Reshaping a nanobody against a nuclear transport factor 2 family protein

The target was a nuclear transport factor 2 family protein from Actinomycetes, or possibly one domain of it. Its site spanned helices, strands and loops, and combined hydrophobic side chains with charged residues and exposed strand backbone.

Target sequence: MSCRAVVIFHVLPTIPEEVDTVVERILVDGPDAVVAGEIRQTARATRRPYRARFALHLTVENGLITRHHVYEDSLTVARAFDPN

The binder was a nanobody of 125 residues, with this starting sequence: EVQLVESGGGLVQPGGSLRLSCAASGFTFSSRIMAWFRQAPGKEREGVSGILSSDGFIYYADSVKGRFTISSDNAKNTVYLQMNSLRPEDTAVYYCARINFIFFDSSGVYGYAYWGKGTLVTVSS

Structure prediction before any mutation:
């Protein structure tokens, strides 16, 4: 399964119901893909809704995700999970 | 709530054509990955095609490339799968899916799908 296929078809049976992800761009270069967009969630511990921009770097080898790294608006995420 | 309703399945002879539709509600699909999967009797569900309308990203599985075309009508919140040159091995229940990425999952990066009910396509003499 190619990197392009993994970006679309890599799904699991476990489903968190509170996640909504806007995808703005998918860039693929050989085994690497970057998915850019905005995560829209409610932080479970604080019950705060938040929106955070992200870029997700995936590397796919032999149909398996061998690397993933999320670059995100960490201040927004930190504030959403702050119990105060 | 997210709802996906497929239509357009049926019985067709080999070499024939069908157009599947997936009407989506509860979200604006142009900025979400939409996909078609299929499941033949006794087989695992497999990915067929996917689209991200806002970006123009499109993918086809090798087994359908050149025969199937995915497209969208953003005003109608509807995704289509035009299936040409159908073969008996294309016989399956076809599912529309919205793919949702989760990058905060404890298991790393994974997606899940909202699934439609499916529409049966039978390619037979």
């Amino acid at each position: 399964m190619s990197c392009r296929a993994v970006v679309i078809f890599h799904v699991l049976p476990t489903i968190p119901e509170e996640v909504d992800t806007v995808v703005e761009r998918i860039l693929v270069d050989g085994p690497d893909a970057v998915v850019a967009g905005e995560i829209r969630q409610t932080a479970r511990a604080t019950r705060r809704p938040y929106r955070a921009r992200f870029a997700l770097h995936l590397t796919v080898e032999n149909g398996l995700i061998t690397r993933h790294h999320v670059y995100e608006d960490s201040l927004t995420v930190a504030r959403a999970f702050d119990p105060n | 709530e997210v709802q996906l309703v497929e239509s357009g399945g049926g019985l067709v002879q080999p070499g024939g054509s069908l157009r599947l539709s997936c009407a989506a509600s509860g979200f604006t699909f142009s900025s979400r990955i939409m996909a078609w999967f299929r499941q033949a009797p006794g087989k695992e569900r497999e990915g067929v095609s996917g689209i991200l309308s806002s970006d123009g990203f499109i993918y086809y599985a090798d087994s359908v490339k050149g025969r199937f075309t995915i497209s969208s009508d953003n005003a109608k919140n509807t995704v289509y799968l035009q299936m040409n040159s159908l073969r008996p091995e294309d016989t399956a229940v076809y599912y529309c899916a919205r793919i949702n990425f989760i990058f905060f999952d404890s298991s790393g990066v994974y997606g899940y799908a909202y699934w439609g009910k499916g529409t049966l396509v039978t390619v037979s003499s």

All structures and binding outcomes described here were predicted by computation, not measured. Residues are numbered sequentially along each chain, not by an antibody scheme.

In the starting model, the binder's CDR1 loop met the target strand around Asp20 and Val23. CDR2 lay against target Arg25, Ile26 and the helix bearing Arg4 and Ile8, while CDR3 reached across a largely hydrophobic surface. Each variant was made from the best design so far, called the template, and compared with it.

Mutating serine 31 to glutamate in CDR1 left the nanobody an equally good binder in the prediction. Both residues formed a backbone hydrogen bond with target Val23, an interaction that needs no particular side chain. Glutamate also rested against target Val22, to no evident benefit, and the template kept serine.

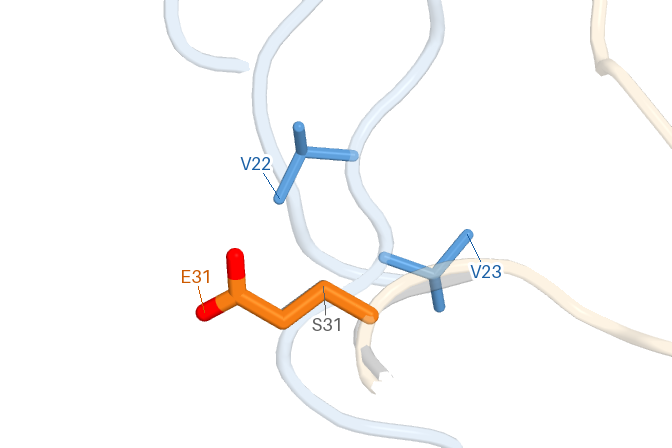
Serine 31 to glutamate beside target Val22 and Val23, with the old side chain gray, the new one orange and target residues blue. The close-ups each come from a single predicted structure, whose polar contacts are dashed; only those that persist from model to model count as bonds in the text.

With phenylalanine 29 to isoleucine in CDR1 and valine 109 to proline in CDR3, predicted affinity rose. Position 29 had no lasting contact with the target in either form. Proline retained valine's contacts with target Leu56 and His68 and exchanged Leu58 for Val70. Its rigid ring may have steadied the loop against these strand residues, but neither mutation was tested alone. Both entered the template.

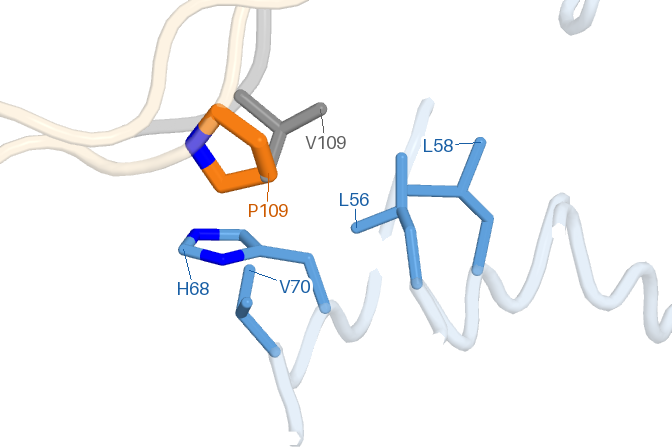
Valine 109 to proline, with target Leu56, Leu58, His68 and Val70.

The variant combining phenylalanine 57 to glutamine in CDR2 with tyrosine 112 to methionine in CDR3 was predicted to bind far worse. Phe57 had lain against target Arg4, Ile8 and Ile26. Glutamine instead hydrogen-bonded to Arg4 and the Ile26 backbone, and binder Ile58 lost its backbone bond to Arg4. Methionine stayed beside target Ile15 but traded Leu12 for Thr14. Lost hydrophobic cover at position 57 was a plausible cause, although the pairing left this open. The variant was discarded.

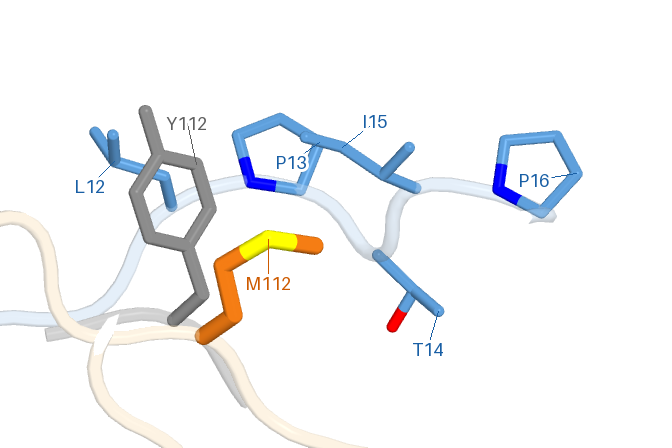
Tyrosine 112 to methionine, with the target stretch from Leu12 to Pro16.

The tyrosine 59 to valine variant outperformed the template in modelled binding. At this CDR2 position, both side chains touched Arg4, Ala5, Ile8 and Phe9 of the target helix, so the contacts did not explain the gain. A compact hydrophobic group may simply have fitted more comfortably. Valine was carried forward.

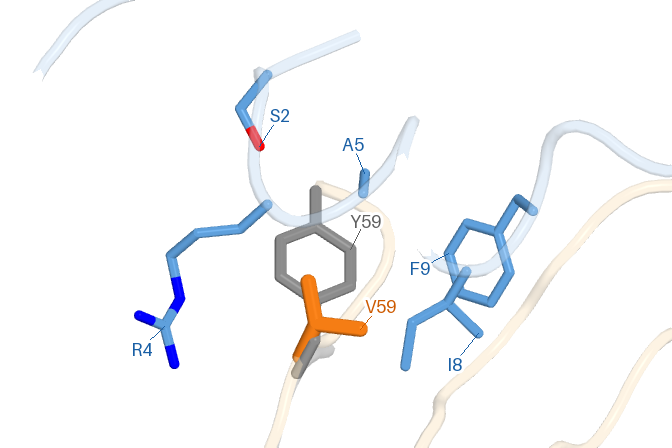
Tyrosine 59 to valine, with target Arg4, Ala5, Ile8 and Phe9.

When the binder underwent phenylalanine 103 to tyrosine and tyrosine 112 to methionine, both in CDR3, its complex was expected to form more readily. Phe103 had contacted target Ile39, Phe54 and Val70. Tyrosine kept Ile39, reached target Val77 and hydrogen-bonded to target Glu72, a natural partner for a hydroxyl group, while its backbone bonded to target Gln41. Methionine gave up contacts with target Thr14 and Ile15 and only grazed the surface. The contacts pointed toward position 103 without separating the two effects, and both mutations were kept.

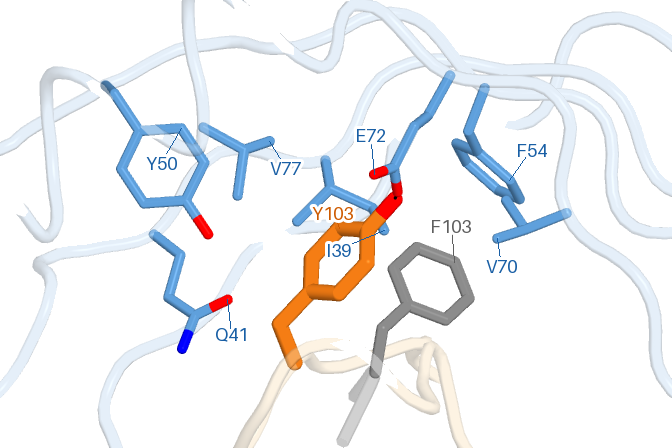
Phenylalanine 103 to tyrosine, with target Ile39, Gln41, Phe54, Val70, Glu72 and Val77.

Given serine 31 to threonine and phenylalanine 57 to histidine, predicted binding dropped sharply. Threonine preserved the backbone bond with target Val23. Histidine stayed against target Arg4 and Ile26 and hydrogen-bonded to the arginine, but lost target Ile8, and the bond from binder Ile58 to Arg4 disappeared again. A smaller, more polar ring seemed a poor substitute here, though threonine could have contributed. Neither mutation was retained.

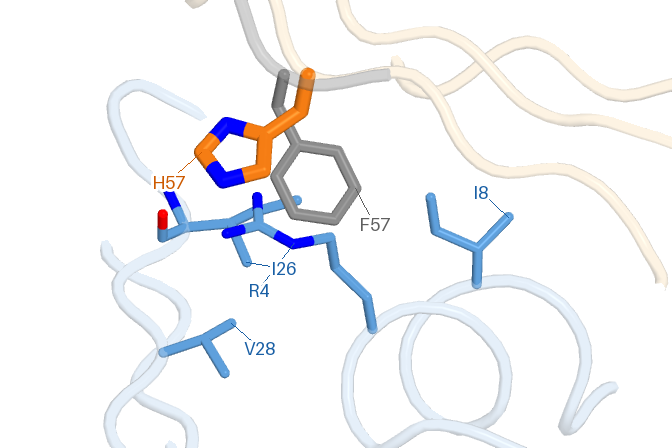
Phenylalanine 57 to histidine, with target Arg4, Ile8, Ile26 and Val28.

Changing aspartate 55 to methionine in CDR2 left a far weaker predicted binder. Aspartate had formed a salt bridge with target Arg25 and a hydrogen bond to the backbone of target Ile26. Methionine has no carboxylate for these roles, which probably mattered, but the variant could not be placed reliably on the target, so its contacts were unknown. Aspartate stayed.

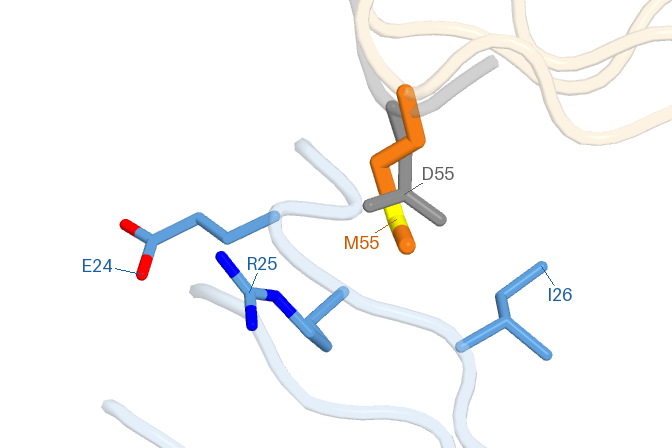
Aspartate 55 to methionine, with target Glu24, Arg25 and Ile26.

With asparagine 100 to glutamine in CDR3, computed affinity stayed about where it was. Asparagine had touched target Val19 and Thr21 and hydrogen-bonded to the Thr21 backbone. The longer amide remained against Val19 and bonded to that residue's backbone instead, apparently an even trade along the same strand. The template was unchanged.

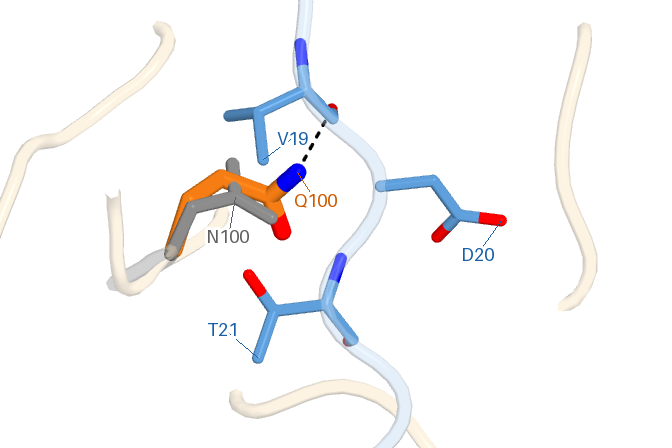
Asparagine 100 to glutamine, with target Val19, Asp20 and Thr21.

The variant carrying arginine 32 to asparagine in CDR1 and tyrosine 103 to threonine bound far worse in the prediction. Arginine, despite lying near the like charge of target Arg40, had made a salt bridge with target Asp20, whereas asparagine merely brushed target Thr21. Threonine lost the tyrosine's packing and its bonds to target Gln41 and Glu72, scarcely reaching target Val70. Either shortened side chain could have caused the decline, and both were rejected.

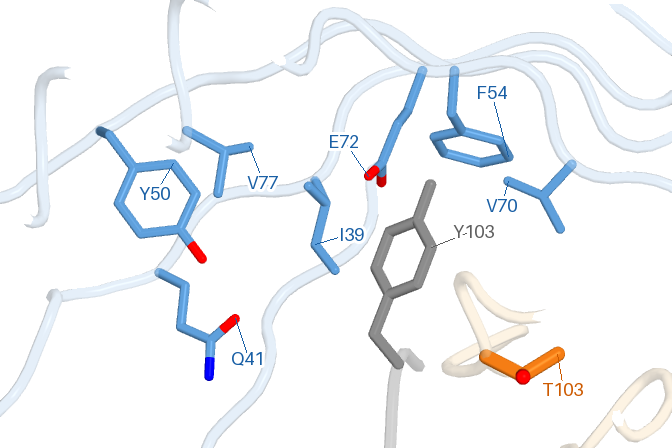
Tyrosine 103 to threonine, with target Ile39, Gln41, Val70, Glu72 and Val77.

The phenylalanine 57 to glutamate variant fell far short of the template in modelled binding. Glutamate still touched target Arg4 but abandoned Ile8 and Ile26. Nearby, binder Asp55 switched its salt bridge from target Arg25 to Arg4, and binder Ile58 lost its backbone bond. This single mutation isolated the importance of Phe57, which was retained. Together with the glutamine and histidine variants, it suggested that the target's isoleucines needed a hydrophobic partner.

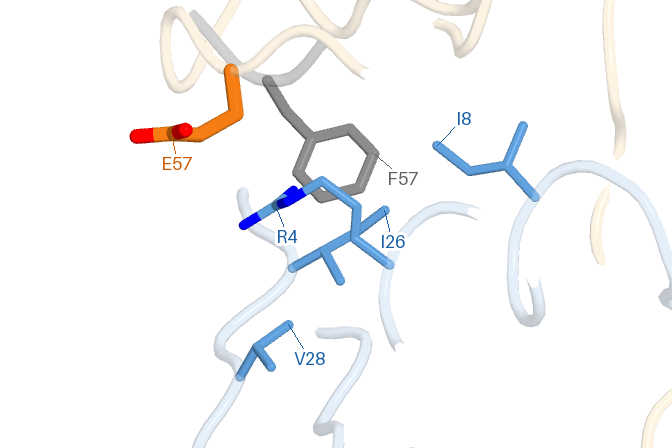
Phenylalanine 57 to glutamate, with target Arg4, Ile8, Ile26 and Val28.

After mutation of phenylalanine 104 to tyrosine in CDR3, the complex was expected to form about as readily. Phenylalanine had only skimmed target Glu17, whereas tyrosine hydrogen-bonded to it and met target Ile39. Other contacts shifted, with binder Ile99 leaving target Val11, for example, so gains and losses may have cancelled. The template kept phenylalanine.

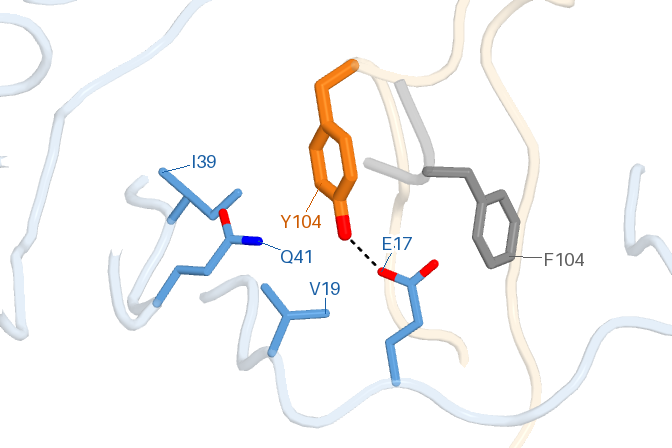
Phenylalanine 104 to tyrosine, with the old binder laid onto the new pose beside target Glu17, Val19, Ile39 and Gln41.

Given arginine 98 to lysine in CDR3, predicted binding rose. Lysine preserved the salt bridge with target Asp20 but dropped arginine's hydrogen bond to the backbone of target Val19. Elsewhere, binder Ile102, Pro109 and Met112 gained contacts with target Gln41, Phe54 and Val19, respectively. The slimmer cation may have let the loop settle while maintaining the charge pair. Lysine joined the template.

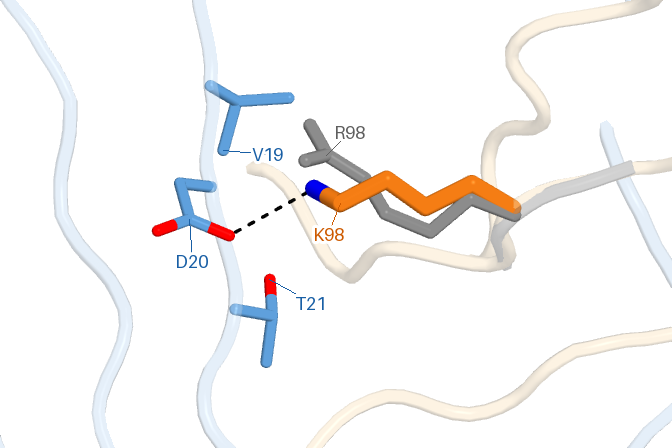
Arginine 98 to lysine, with target Val19, Asp20 and Thr21.

Returning tyrosine 103 to phenylalanine left the nanobody a weaker predicted binder. The ring kept target Ile39 but moved from Glu72, Val77 and Phe81 toward Phe54, Leu56 and Val70, and the hydrogen bonds to target Gln41 and Glu72 vanished. Because only the hydroxyl was removed, this variant isolated its value, which probably lay in anchoring the ring beside Glu72. Tyrosine remained.

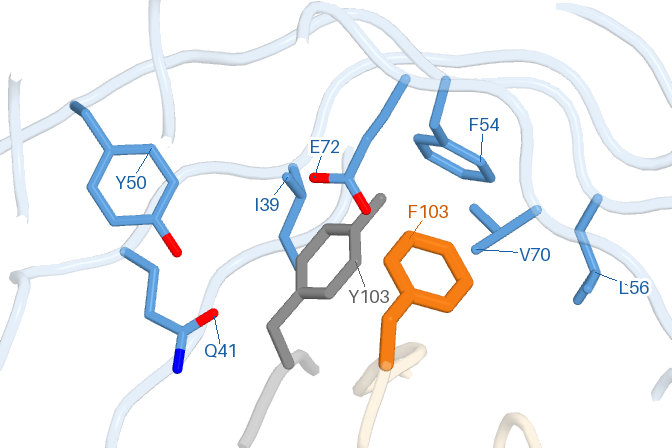
Tyrosine 103 to phenylalanine, with target Ile39, Gln41, Phe54, Leu56, Val70 and Glu72.

With glycine 50 to aspartate in CDR2, computed affinity fell steeply. Glycine had made only glancing contact with target Ile8 and Phe9, and aspartate did little more with Val7 and Ile8. However, binder Ile33, Phe37 and Phe57 lost their respective contacts with target Ile8, Phe9 and Arg4. Added bulk and charge probably disturbed the fit around this hydrophobic helix face. Glycine was kept.

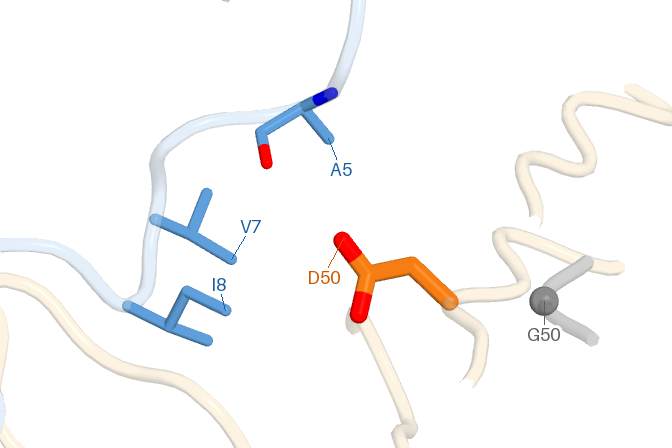
Glycine 50 to aspartate, with target Ala5, Val7 and Ile8.

The phenylalanine 101 to serine variant was predicted to bind far worse. This CDR3 ring had nestled among target Thr21, Val35, Ile39, Phe54 and Leu56, with its backbone hydrogen-bonded to Thr21. Serine made only faint contact with target Val19 and Thr21, and neighbouring binder Asn100 also lost its hold on them. A small polar residue seemed unable to keep this segment seated, and the variant was set aside.

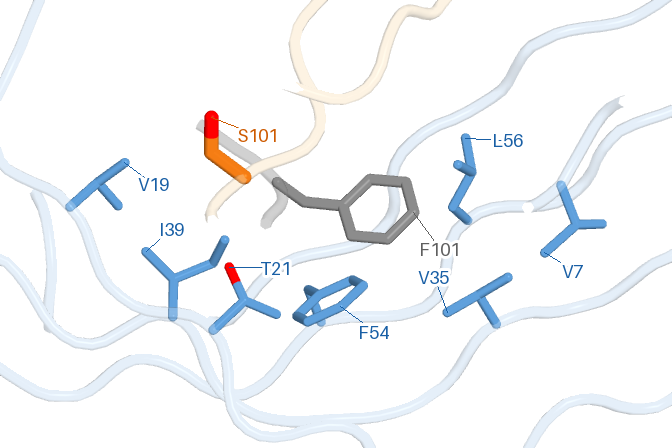
Phenylalanine 101 to serine, with target Val19, Thr21, Val35, Ile39, Phe54 and Leu56.

The phenylalanine 101 to isoleucine variant roughly matched the template in modelled binding. Isoleucine lost the ring's contacts with target Val35, Ile39, Phe54 and Leu56 but kept both the packing and the backbone bond at Thr21, while binder Tyr103 picked up target Phe54. The contrast with serine suggested that a substantial hydrophobic side chain could hold the backbone in place without being aromatic. The template retained phenylalanine.

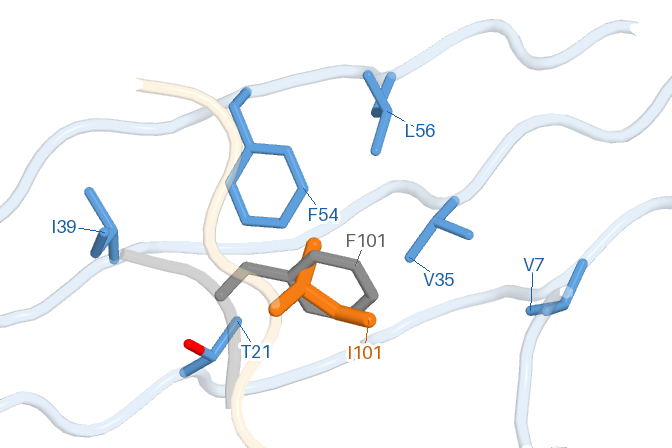
Phenylalanine 101 to isoleucine, with target Thr21, Val35, Ile39, Phe54 and Leu56.

The best design overall therefore carried phenylalanine 29 to isoleucine, tyrosine 59 to valine, arginine 98 to lysine, phenylalanine 103 to tyrosine, valine 109 to proline and tyrosine 112 to methionine. It was predicted to bind far better than the starting nanobody, and its interface was modelled with confidence.

Final sequence: EVQLVESGGGLVQPGGSLRLSCAASGFTISSRIMAWFRQAPGKEREGVSGILSSDGFIVYADSVKGRFTISSDNAKNTVYLQMNSLRPEDTAVYYCAKINFIYFDSSGPYGMAYWGKGTLVTVSS

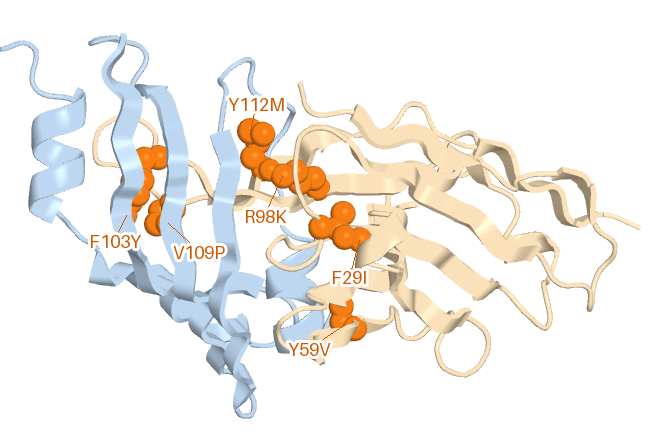
The whole final complex, with the target pale blue, the binder pale orange and the side chains that differ from the start as orange spheres.

Against the target's first helix and Ile26, the predictions favored a hydrophobic CDR2 surface, with phenylalanine at binder position 57, compact valine at 59 and glycine at 50. They favored aspartate at 55 opposite target Arg25, and lysine over arginine at 98, which shared target Asp20 with binder Arg32. CDR3 did best with a sizeable hydrophobic residue at 101, its backbone bonded to target Thr21, and tyrosine at 103 reaching target Glu72. Binder Ile29, Pro109 and Met112 arrived in favorable pairs, so their individual worth remained unknown.

The changes to avoid, according to the predictions, were polar or charged replacements at binder position 57, aspartate at 50, loss of the carboxylate at 55, a small polar residue at 101, and shortening 32 and 103 together. Extra contacts at 31 and 104 brought no clear advantage, and new hydrogen bonds did not rescue variants that had given up the hydrophobic ring at 57.